The target is a HEPN domain-containing protein from Thermus, and the sequence here may cover just one domain of it. The binding site is a largely nonpolar stretch of helices, edged by charged side chains and a neighbouring loop.

The target sequence: MSVEKRLREAHRWLAQAWDDREAGEALLERGKHAQTAFLAQQAGEKALKALWIALGLDPWGQSLARLLRDLPPEEAKKALEDAQTILKAVEVRLGKG

The starting design, an 85-residue minibinder: SEEALVAAVFAGPDDPQPLLREVGRFTPAEFRHFMVLAIDETVARSDAIGDSDSEDARATRRNLSDLLQFLIEAWGFYFRGLFQR

Predicted complex (target, then binder):
């Protein structure tokens, strides 16, 4: 896969990561803390996969951690903030931040 | 420190579990700082080898693949610790 195609694919993964984070924010406002936590985890994982693809490294299987417990609102918000930090760091490196 | 942990991860340990346990002891601020430092270092090392196809560059790419696997596991481990509080 060419560098251009890798970067386009990486940006697609990063867009999906941001979509997951935004969905998590909406679910947090509705008190769906387990779903918020799952989407926050997915967002961070997708951002790291986007970085993996952008750097031309061999991809590996996606690992999903199942988190079935409800979080207090402050913990769910913190999880979303952590995901945003990863997303921004990857975005800067991919998009010439 | 976060910087010391990044250096230890990039050294390519045979067993990453002790380093993952260190990540689990981080405060949220320390964890965020560690992840940003590790991401920046990964990109810097990848940029340094560019498109080279030397044996050293291939070894570096394998090491960077292992590092990104470590970061994904660290993200998941930190996340599980968050739920146990």
């Amino acid at each position: 896969m060419s560098v251009e195609k890798r970067l386009r694919e990486a940006h697609r993964w990063l867009a999906q990561a941001w979509d997951d984070r935004e969905a998590g924010e909406a679910l947090l406002e509705r008190g769906k803390h387990a779903q918020t936590a799952f989407l926050a985890q997915q967002a961070g994982e997708k951002a790291l996969k986007a970085l993996w693809i952008a750097l031309g490294l061999d991809p590996w299987g996606q690992s999903l951690a199942r988190l079935l417990r409800d979080l207090p609102p402050e913990e769910a918000k913190k999880a979303l903030e952590d995901a945003q930090t990863i997303l921004k760091a990857v975005e800067v490196r991919l998009g010439k931040g | 420190s976060e910087e010391a942990l990044v250096a230890a991860v990039f050294a390519g340990p045979d067993d990453p579990q002790p380093l993952l346990r260190e990540v689990g002891r981080f405060t949220p601020a320390e964890f965020r700082h560690f992840m940003v430092l590790a991401i920046d270092e990964t990109v810097a090392r990848s940029d340094a080898i560019g498109d080279s196809d030397s044996e050293d560059a291939r070894a570096t790419r394998r090491n960077l693949s292992d590092l990104l696997q470590f970061l994904i596991e660290a993200w998941g481990f930190y996340f599980r610790g968050l739920f146990q509080r």

The binder meets the site with its third and fourth helices. Its M35, I39, L68 and I72 cover the area around target L48 and W52, while its W75 lies against target Q41, G44 and I86. All structures and binding effects described here are inferred by computation, not observed in experiments. Each trial mutates the baseline, meaning the best design so far, and is compared with it.

What happens when F79L and R80E are made together in helix 4? The result is expected to be a stronger binder, and it becomes the baseline. The smaller L79 keeps target Q41 and A79 but lets go of A37 and A40. R80 only grazes the target, whereas E80 forms a salt bridge with target R66. That charge pairing plausibly helps, though neither mutation is tested alone.

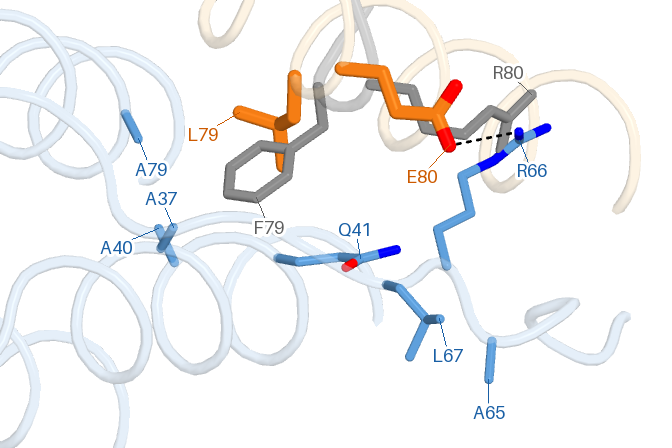
F79L and R80E near target Q41, R66 and A79, with old side chains in gray, new ones in orange and target residues in blue. Each close-up shows one of several predicted models, with close polar atoms joined by dashes; some don't hold up in repeat predictions, and the text doesn't count them.

How do L67V and E73V, also in helix 4, compare? Predicted binding is about the same, so the baseline stays. V67 touches target W52 as the leucine does, and V73 rests against target L64, which the glutamate only skims. The added nonpolar contact brings no evident net gain.

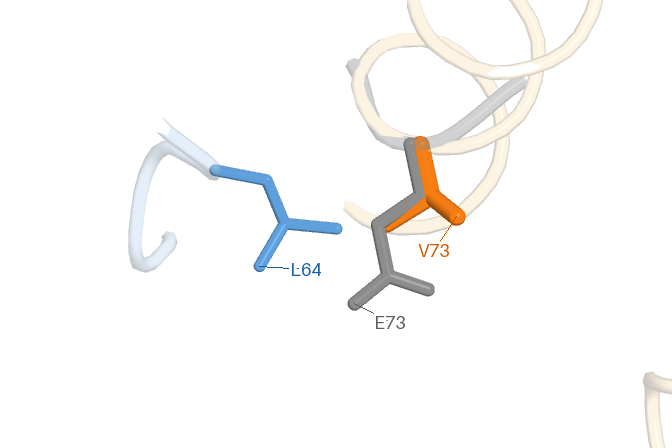
E73V beside target L64.

What does T42Y do in helix 3? By the model, this variant is far less likely to bind, and it is dropped. The small threonine sits against target W52. With tyrosine, the binder cannot be placed reliably, so there are no new contacts to read. The ring may simply be too large for the space.

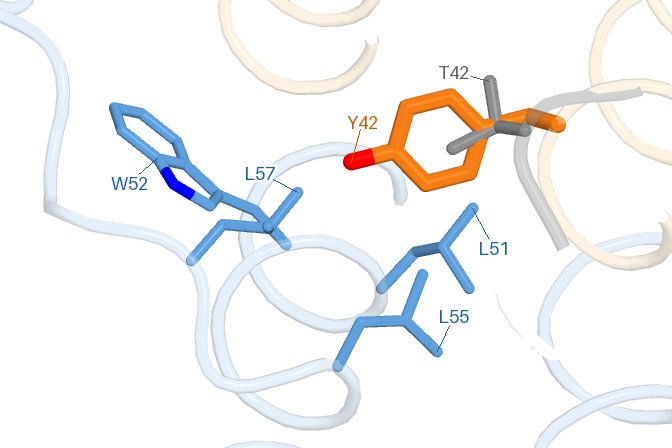
T42Y with target L51, W52, L55 and L57.

What about Q69F with Y78K in helix 4? The pair is predicted to weaken binding and is set aside. F69 lies against target W60 and G61 but gives up glutamine's hydrogen bond to the backbone of target Q62. Y78 both touches and hydrogen-bonds to target D82, which K78 hardly reaches despite its opposite charge. Either lost bond could matter.

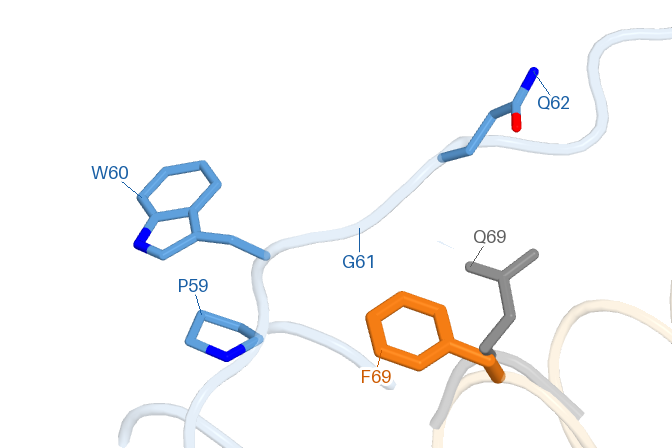
Q69F beside target P59, W60, G61 and Q62.

How does the design respond to I39N in helix 3? It is expected to be a much weaker binder, so isoleucine stays. I39 nestles against target L48 and L51, while the asparagine variant has no dependable modelled position on the target. A polar amide is probably a poor partner for leucine side chains, which offer it no hydrogen bonds.

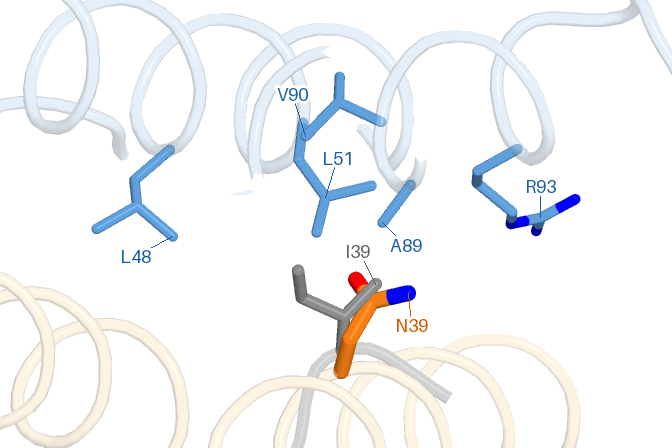
I39N among target L48, L51, A89, V90 and R93.

What follows from F31A in helix 3 plus L82K in helix 4? The variant is about as likely to bind, by the model, and is not kept. F31 brushes target I86, and alanine makes no lasting contact. L82 leans on target A79, while lysine just grazes target E75. Neither original side chain seems essential in this baseline.

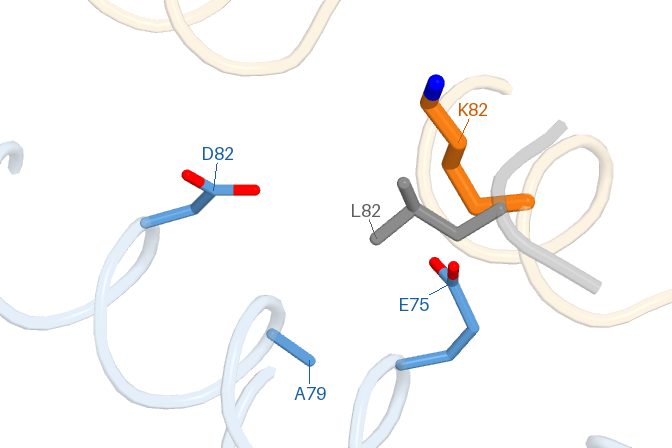
L82K near target E75, A79 and D82.

What is the effect of R32Q in helix 3? It is predicted to strengthen binding and joins the baseline. Arginine's salt bridge with target D82 becomes a hydrogen bond from glutamine, and contact with target T85 remains. The shorter, neutral side chain may fit more comfortably, but the contacts alone do not explain the gain.

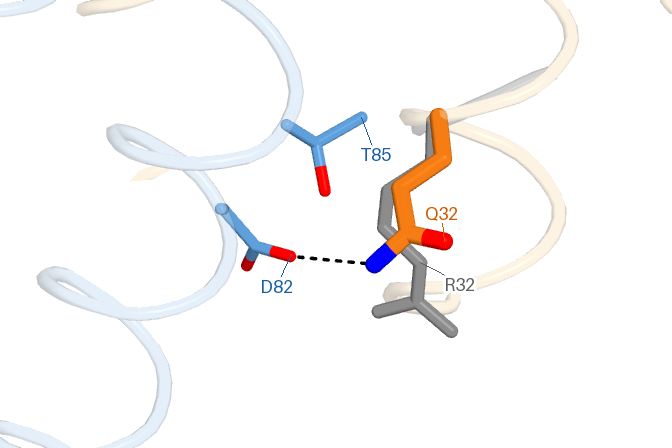
R32Q with target D82 and T85.

How does T42W fare in helix 3? This design is far less likely to bind, by the model, and T42 is retained. Tryptophan touches target L51 and L55 in place of W52, while the binder's I39 and V43 lose target L51 and its R61 loses target L57. Together with T42Y, this suggests that a large ring here crowds its neighbours off the surface.

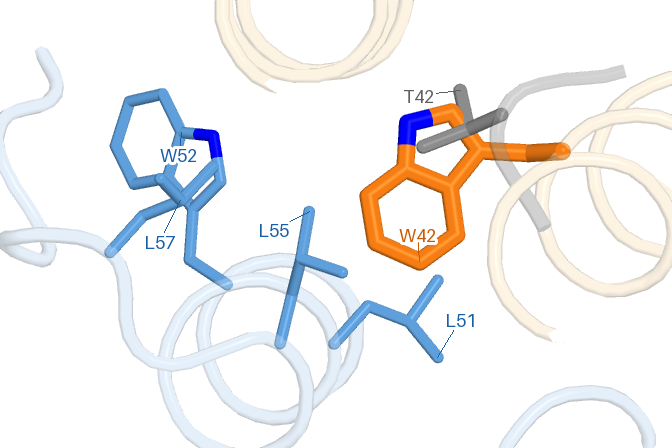
T42W with target L51, W52, L55 and L57.

What comes of pairing P28S in helix 3 with F83A in helix 4? The new design is expected to be a stronger binder, and both mutations carry forward. Proline scarcely meets target K78 and D82, whereas serine hydrogen-bonds to D82. A83 keeps target L71 but loses target L68, and the binder's Q32 gains a hydrogen bond to target T85. The added polar contacts are a plausible cause, though the two mutations cannot be separated.

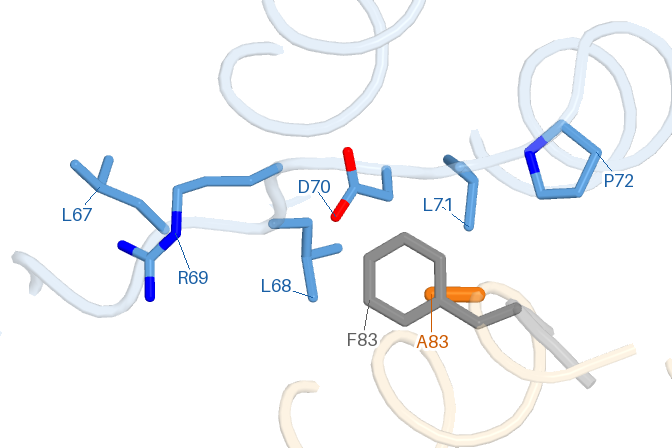
F83A beside the target stretch from L67 to P72, including L68 and L71.

Do S65Y and D66I in helix 4 change anything? Predicted binding hardly moves, and neither is adopted. S65 touches target W52, while Y65 reaches target D58 and hydrogen-bonds to the backbone of target W60. Position 66 goes from a faint contact with that tryptophan to nothing steady. The contacts shift without a clear benefit.

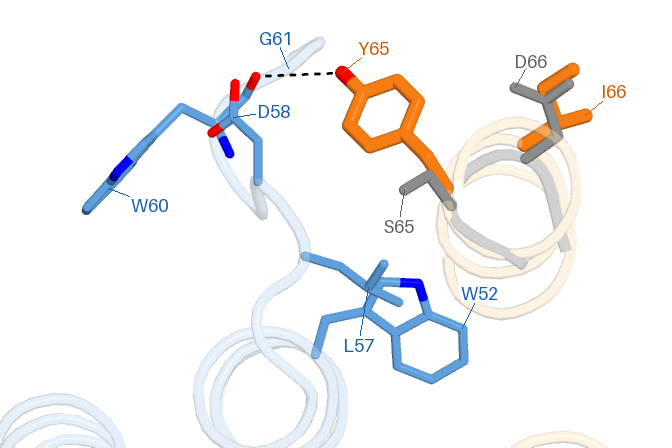
S65Y and D66I near target W52, D58 and W60.

What about S46A in helix 3? The design is expected to bind about equally well, leaving the baseline as it is. Both serine and alanine touch target L55, so the hydroxyl appears to contribute little.

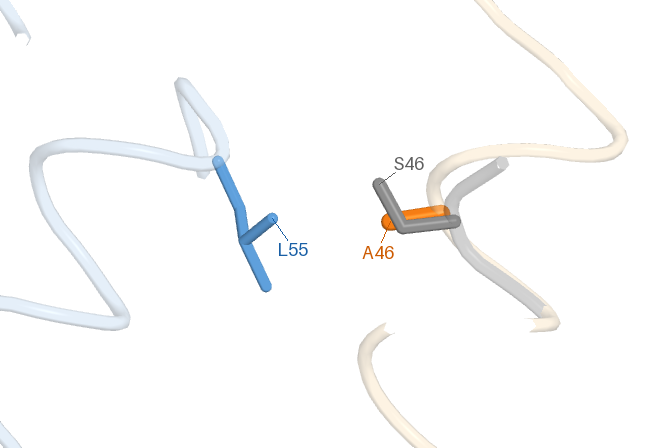
S46A beside target L55.

Where does F31L in helix 3 lead? The variant is more likely to bind, by the model, and becomes the baseline. Leucine keeps phenylalanine's contact with target D82 but not with I86. Elsewhere, the binder's T42 and L64 regain target W52 and its V43 regains target L51, while its S65 and I72 lose some contacts. A smaller side chain may let the helices settle differently, though the earlier pair containing F31A gives no sign that shrinking alone is enough.

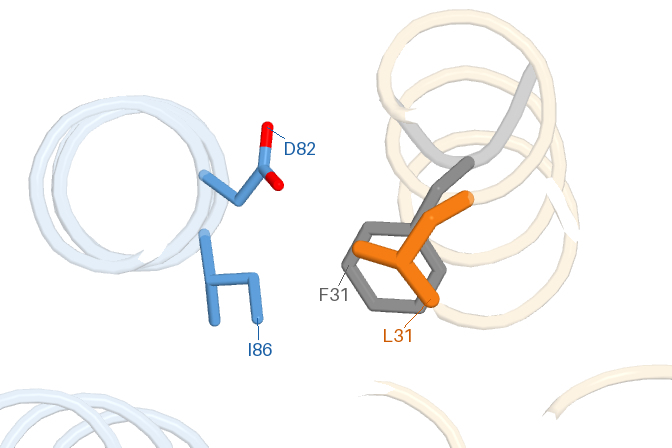
F31L with target D82 and I86.

How does S65N in helix 4 compare? It is predicted to leave binding essentially unchanged, so serine stays. Both residues touch target D58 and hydrogen-bond to its backbone, so one small polar side chain appears to stand in for the other.

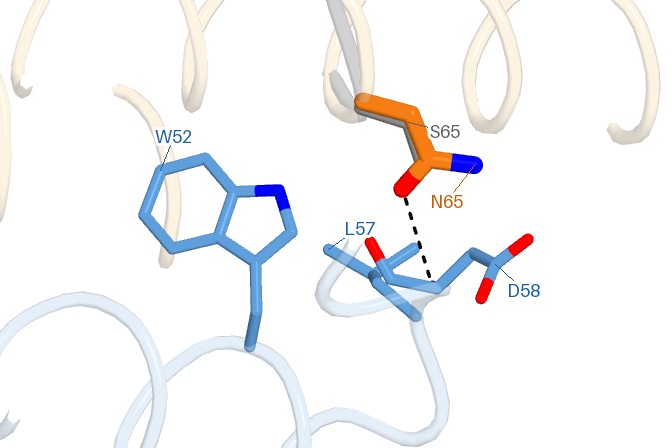
S65N near target W52, L57 and D58.

What do L68Q and L82H do together in helix 4? The result is expected to be a weaker binder and is discarded. Q68 keeps target W52 and P59 and adds a hydrogen bond to the P59 backbone, but loses target L48. H82 trades contact with target K78 and A79 for a hydrogen bond to target E75. Since position 82 tolerates lysine in an earlier pair, placing a polar group in the nonpolar patch at 68 is the likelier cause.

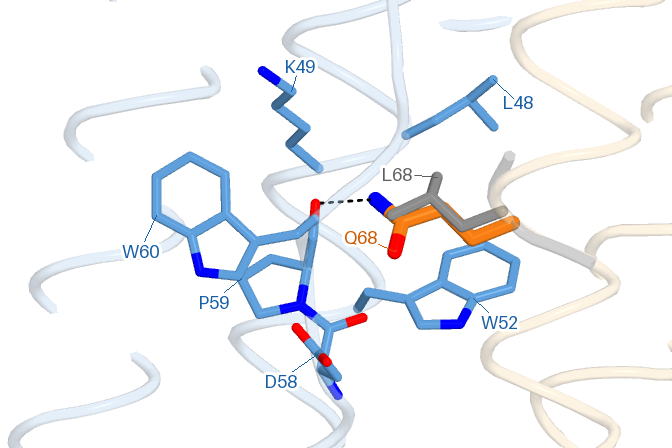
L68Q among target L48, W52 and P59.

What happens with Q32N in helix 3? By the model, binding is about as likely as before, and glutamine remains. The shorter asparagine still touches target T85 but loses the hydrogen bonds to target D82 and T85. Those bonds therefore seem dispensable, which hints that R32Q helps mainly by removing arginine.

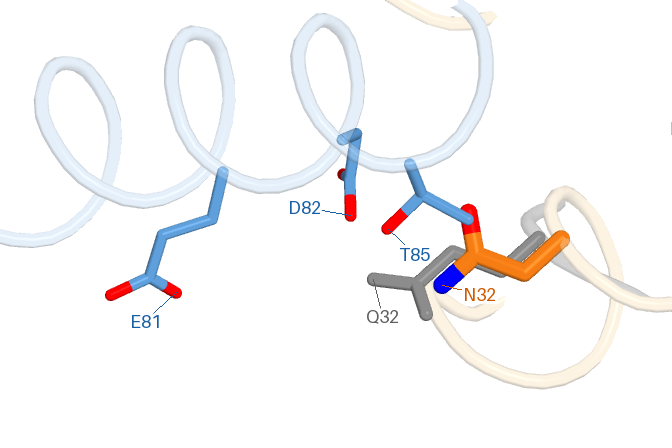
Q32N near target E81, D82 and T85.

How does L67V fare alongside E80D in helix 4? These mutations are predicted to weaken binding and are not kept. D80 retains the salt bridge to target R66 and adds one to target R69. However, V67 loses target W52, as do the binder's T42 and L64. That loosening may outweigh the extra charge pair, but L67V is tolerated alongside E73V, so the blame cannot go to it alone.

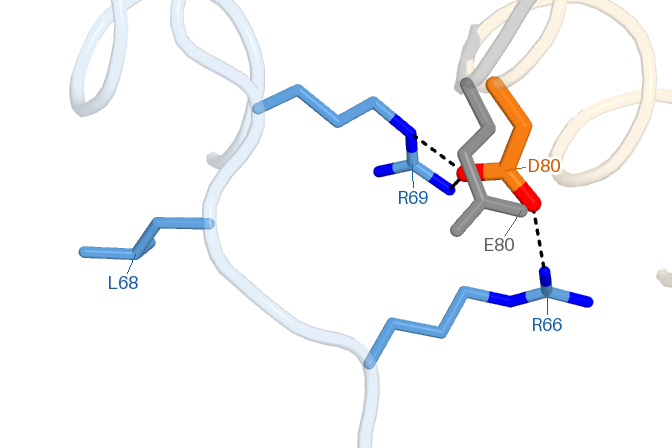
E80D with target R66, L68 and R69.

What does S65R bring to helix 4? The variant is expected to be a comparable binder, and the baseline holds. Arginine gives up serine's hydrogen bond to the backbone of target D58 and only skims target W52 and the adjoining loop. This position seems to accept very different side chains.

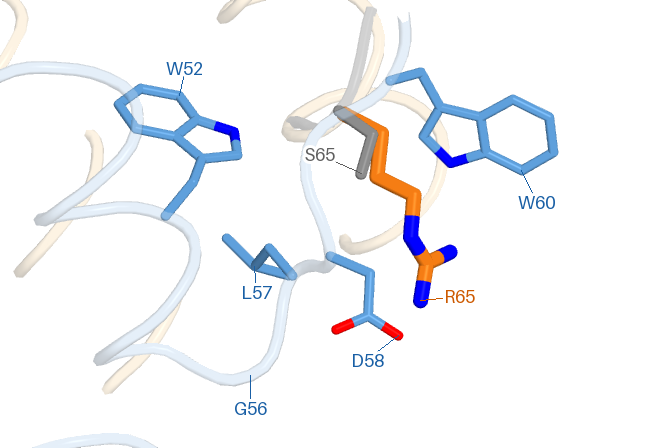
S65R near target W52, G56, L57, D58 and W60.

Does S46N in helix 3 make a difference? Predicted binding stays level, so it is not carried forward. Serine rests against target L55, while asparagine hydrogen-bonds to that residue's backbone, apparently an even exchange.

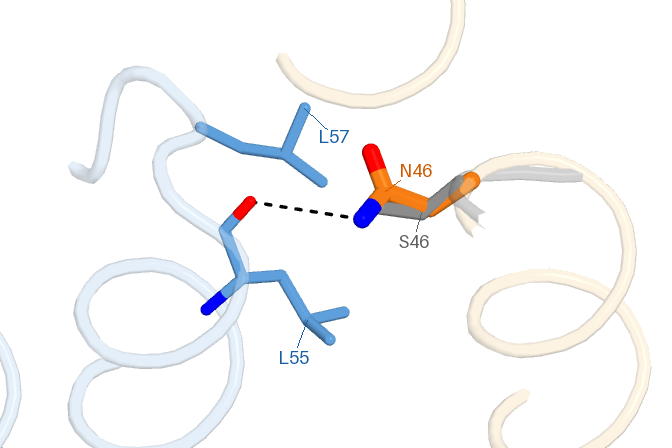
S46N beside target L55 and L57.

What is the effect of G76Y in helix 4? The design is about as likely to bind, by the model, and glycine stays. G76 makes only glancing contact with target Q41 and R66. Tyrosine lies against target L64 and R66, but the binder's Q69 and I72 lose target G61, so gains and losses may cancel.

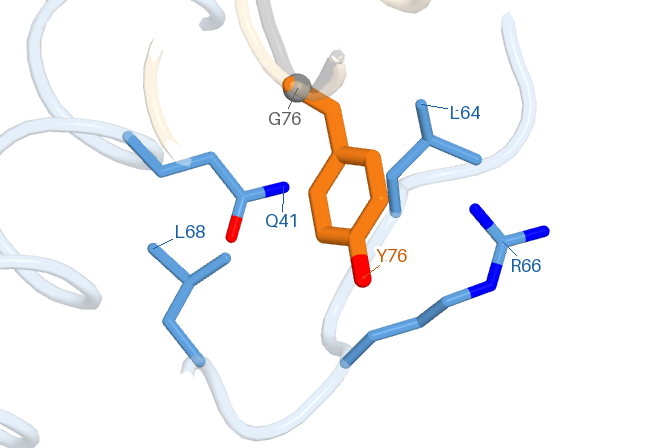
G76Y with target Q41, L64, R66 and L68.

The best design overall carries P28S, F31L, R32Q, F79L, R80E and F83A. It is expected to be a much stronger binder than the starting design, and its interface is modelled with confidence.

Its sequence: SEEALVAAVFAGPDDPQPLLREVGRFTSAELQHFMVLAIDETVARSDAIGDSDSEDARATRRNLSDLLQFLIEAWGFYLEGLAQR

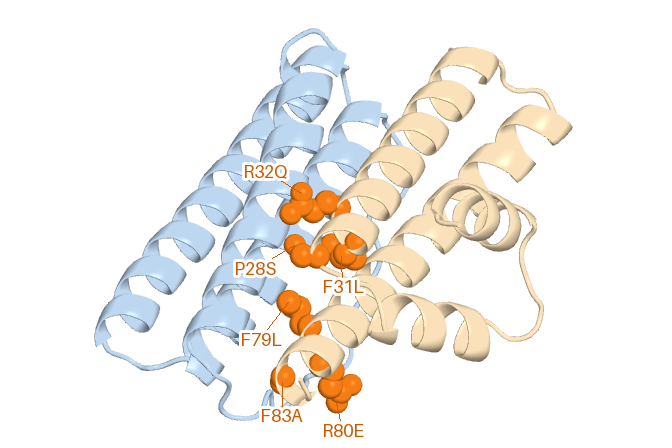
The whole final complex, with the target in pale blue, the binder in pale orange and side chains that differ from the start as orange spheres.

So what does this target want from a binder? The predictions favor a nonpolar centre, with the binder's I39, V43, L67, L68 and L71 covering target L48, L51 and W52, and a small residue such as threonine at binder position 42. The binder's W75 also makes broad contact, including hydrogen bonds to the backbone of target A40 and Q41, although no trial tests it.

Around target D82, the predictions favor neutral binder residues: serine at 28, leucine at 31, an amide at 32 and tyrosine at 78. Along helix 4, they favor glutamine at 69 for the target's loop backbone, glutamate at 80 facing target R66, and leucine and alanine at 79 and 83. Of these preferences, only those at 31 and 32 rest on single mutations. Binder positions 46 and 65 accept every replacement tried. The clearest things to avoid, by the model, are a large aromatic ring at 42 and a polar side chain at 39, and probably at 68 too.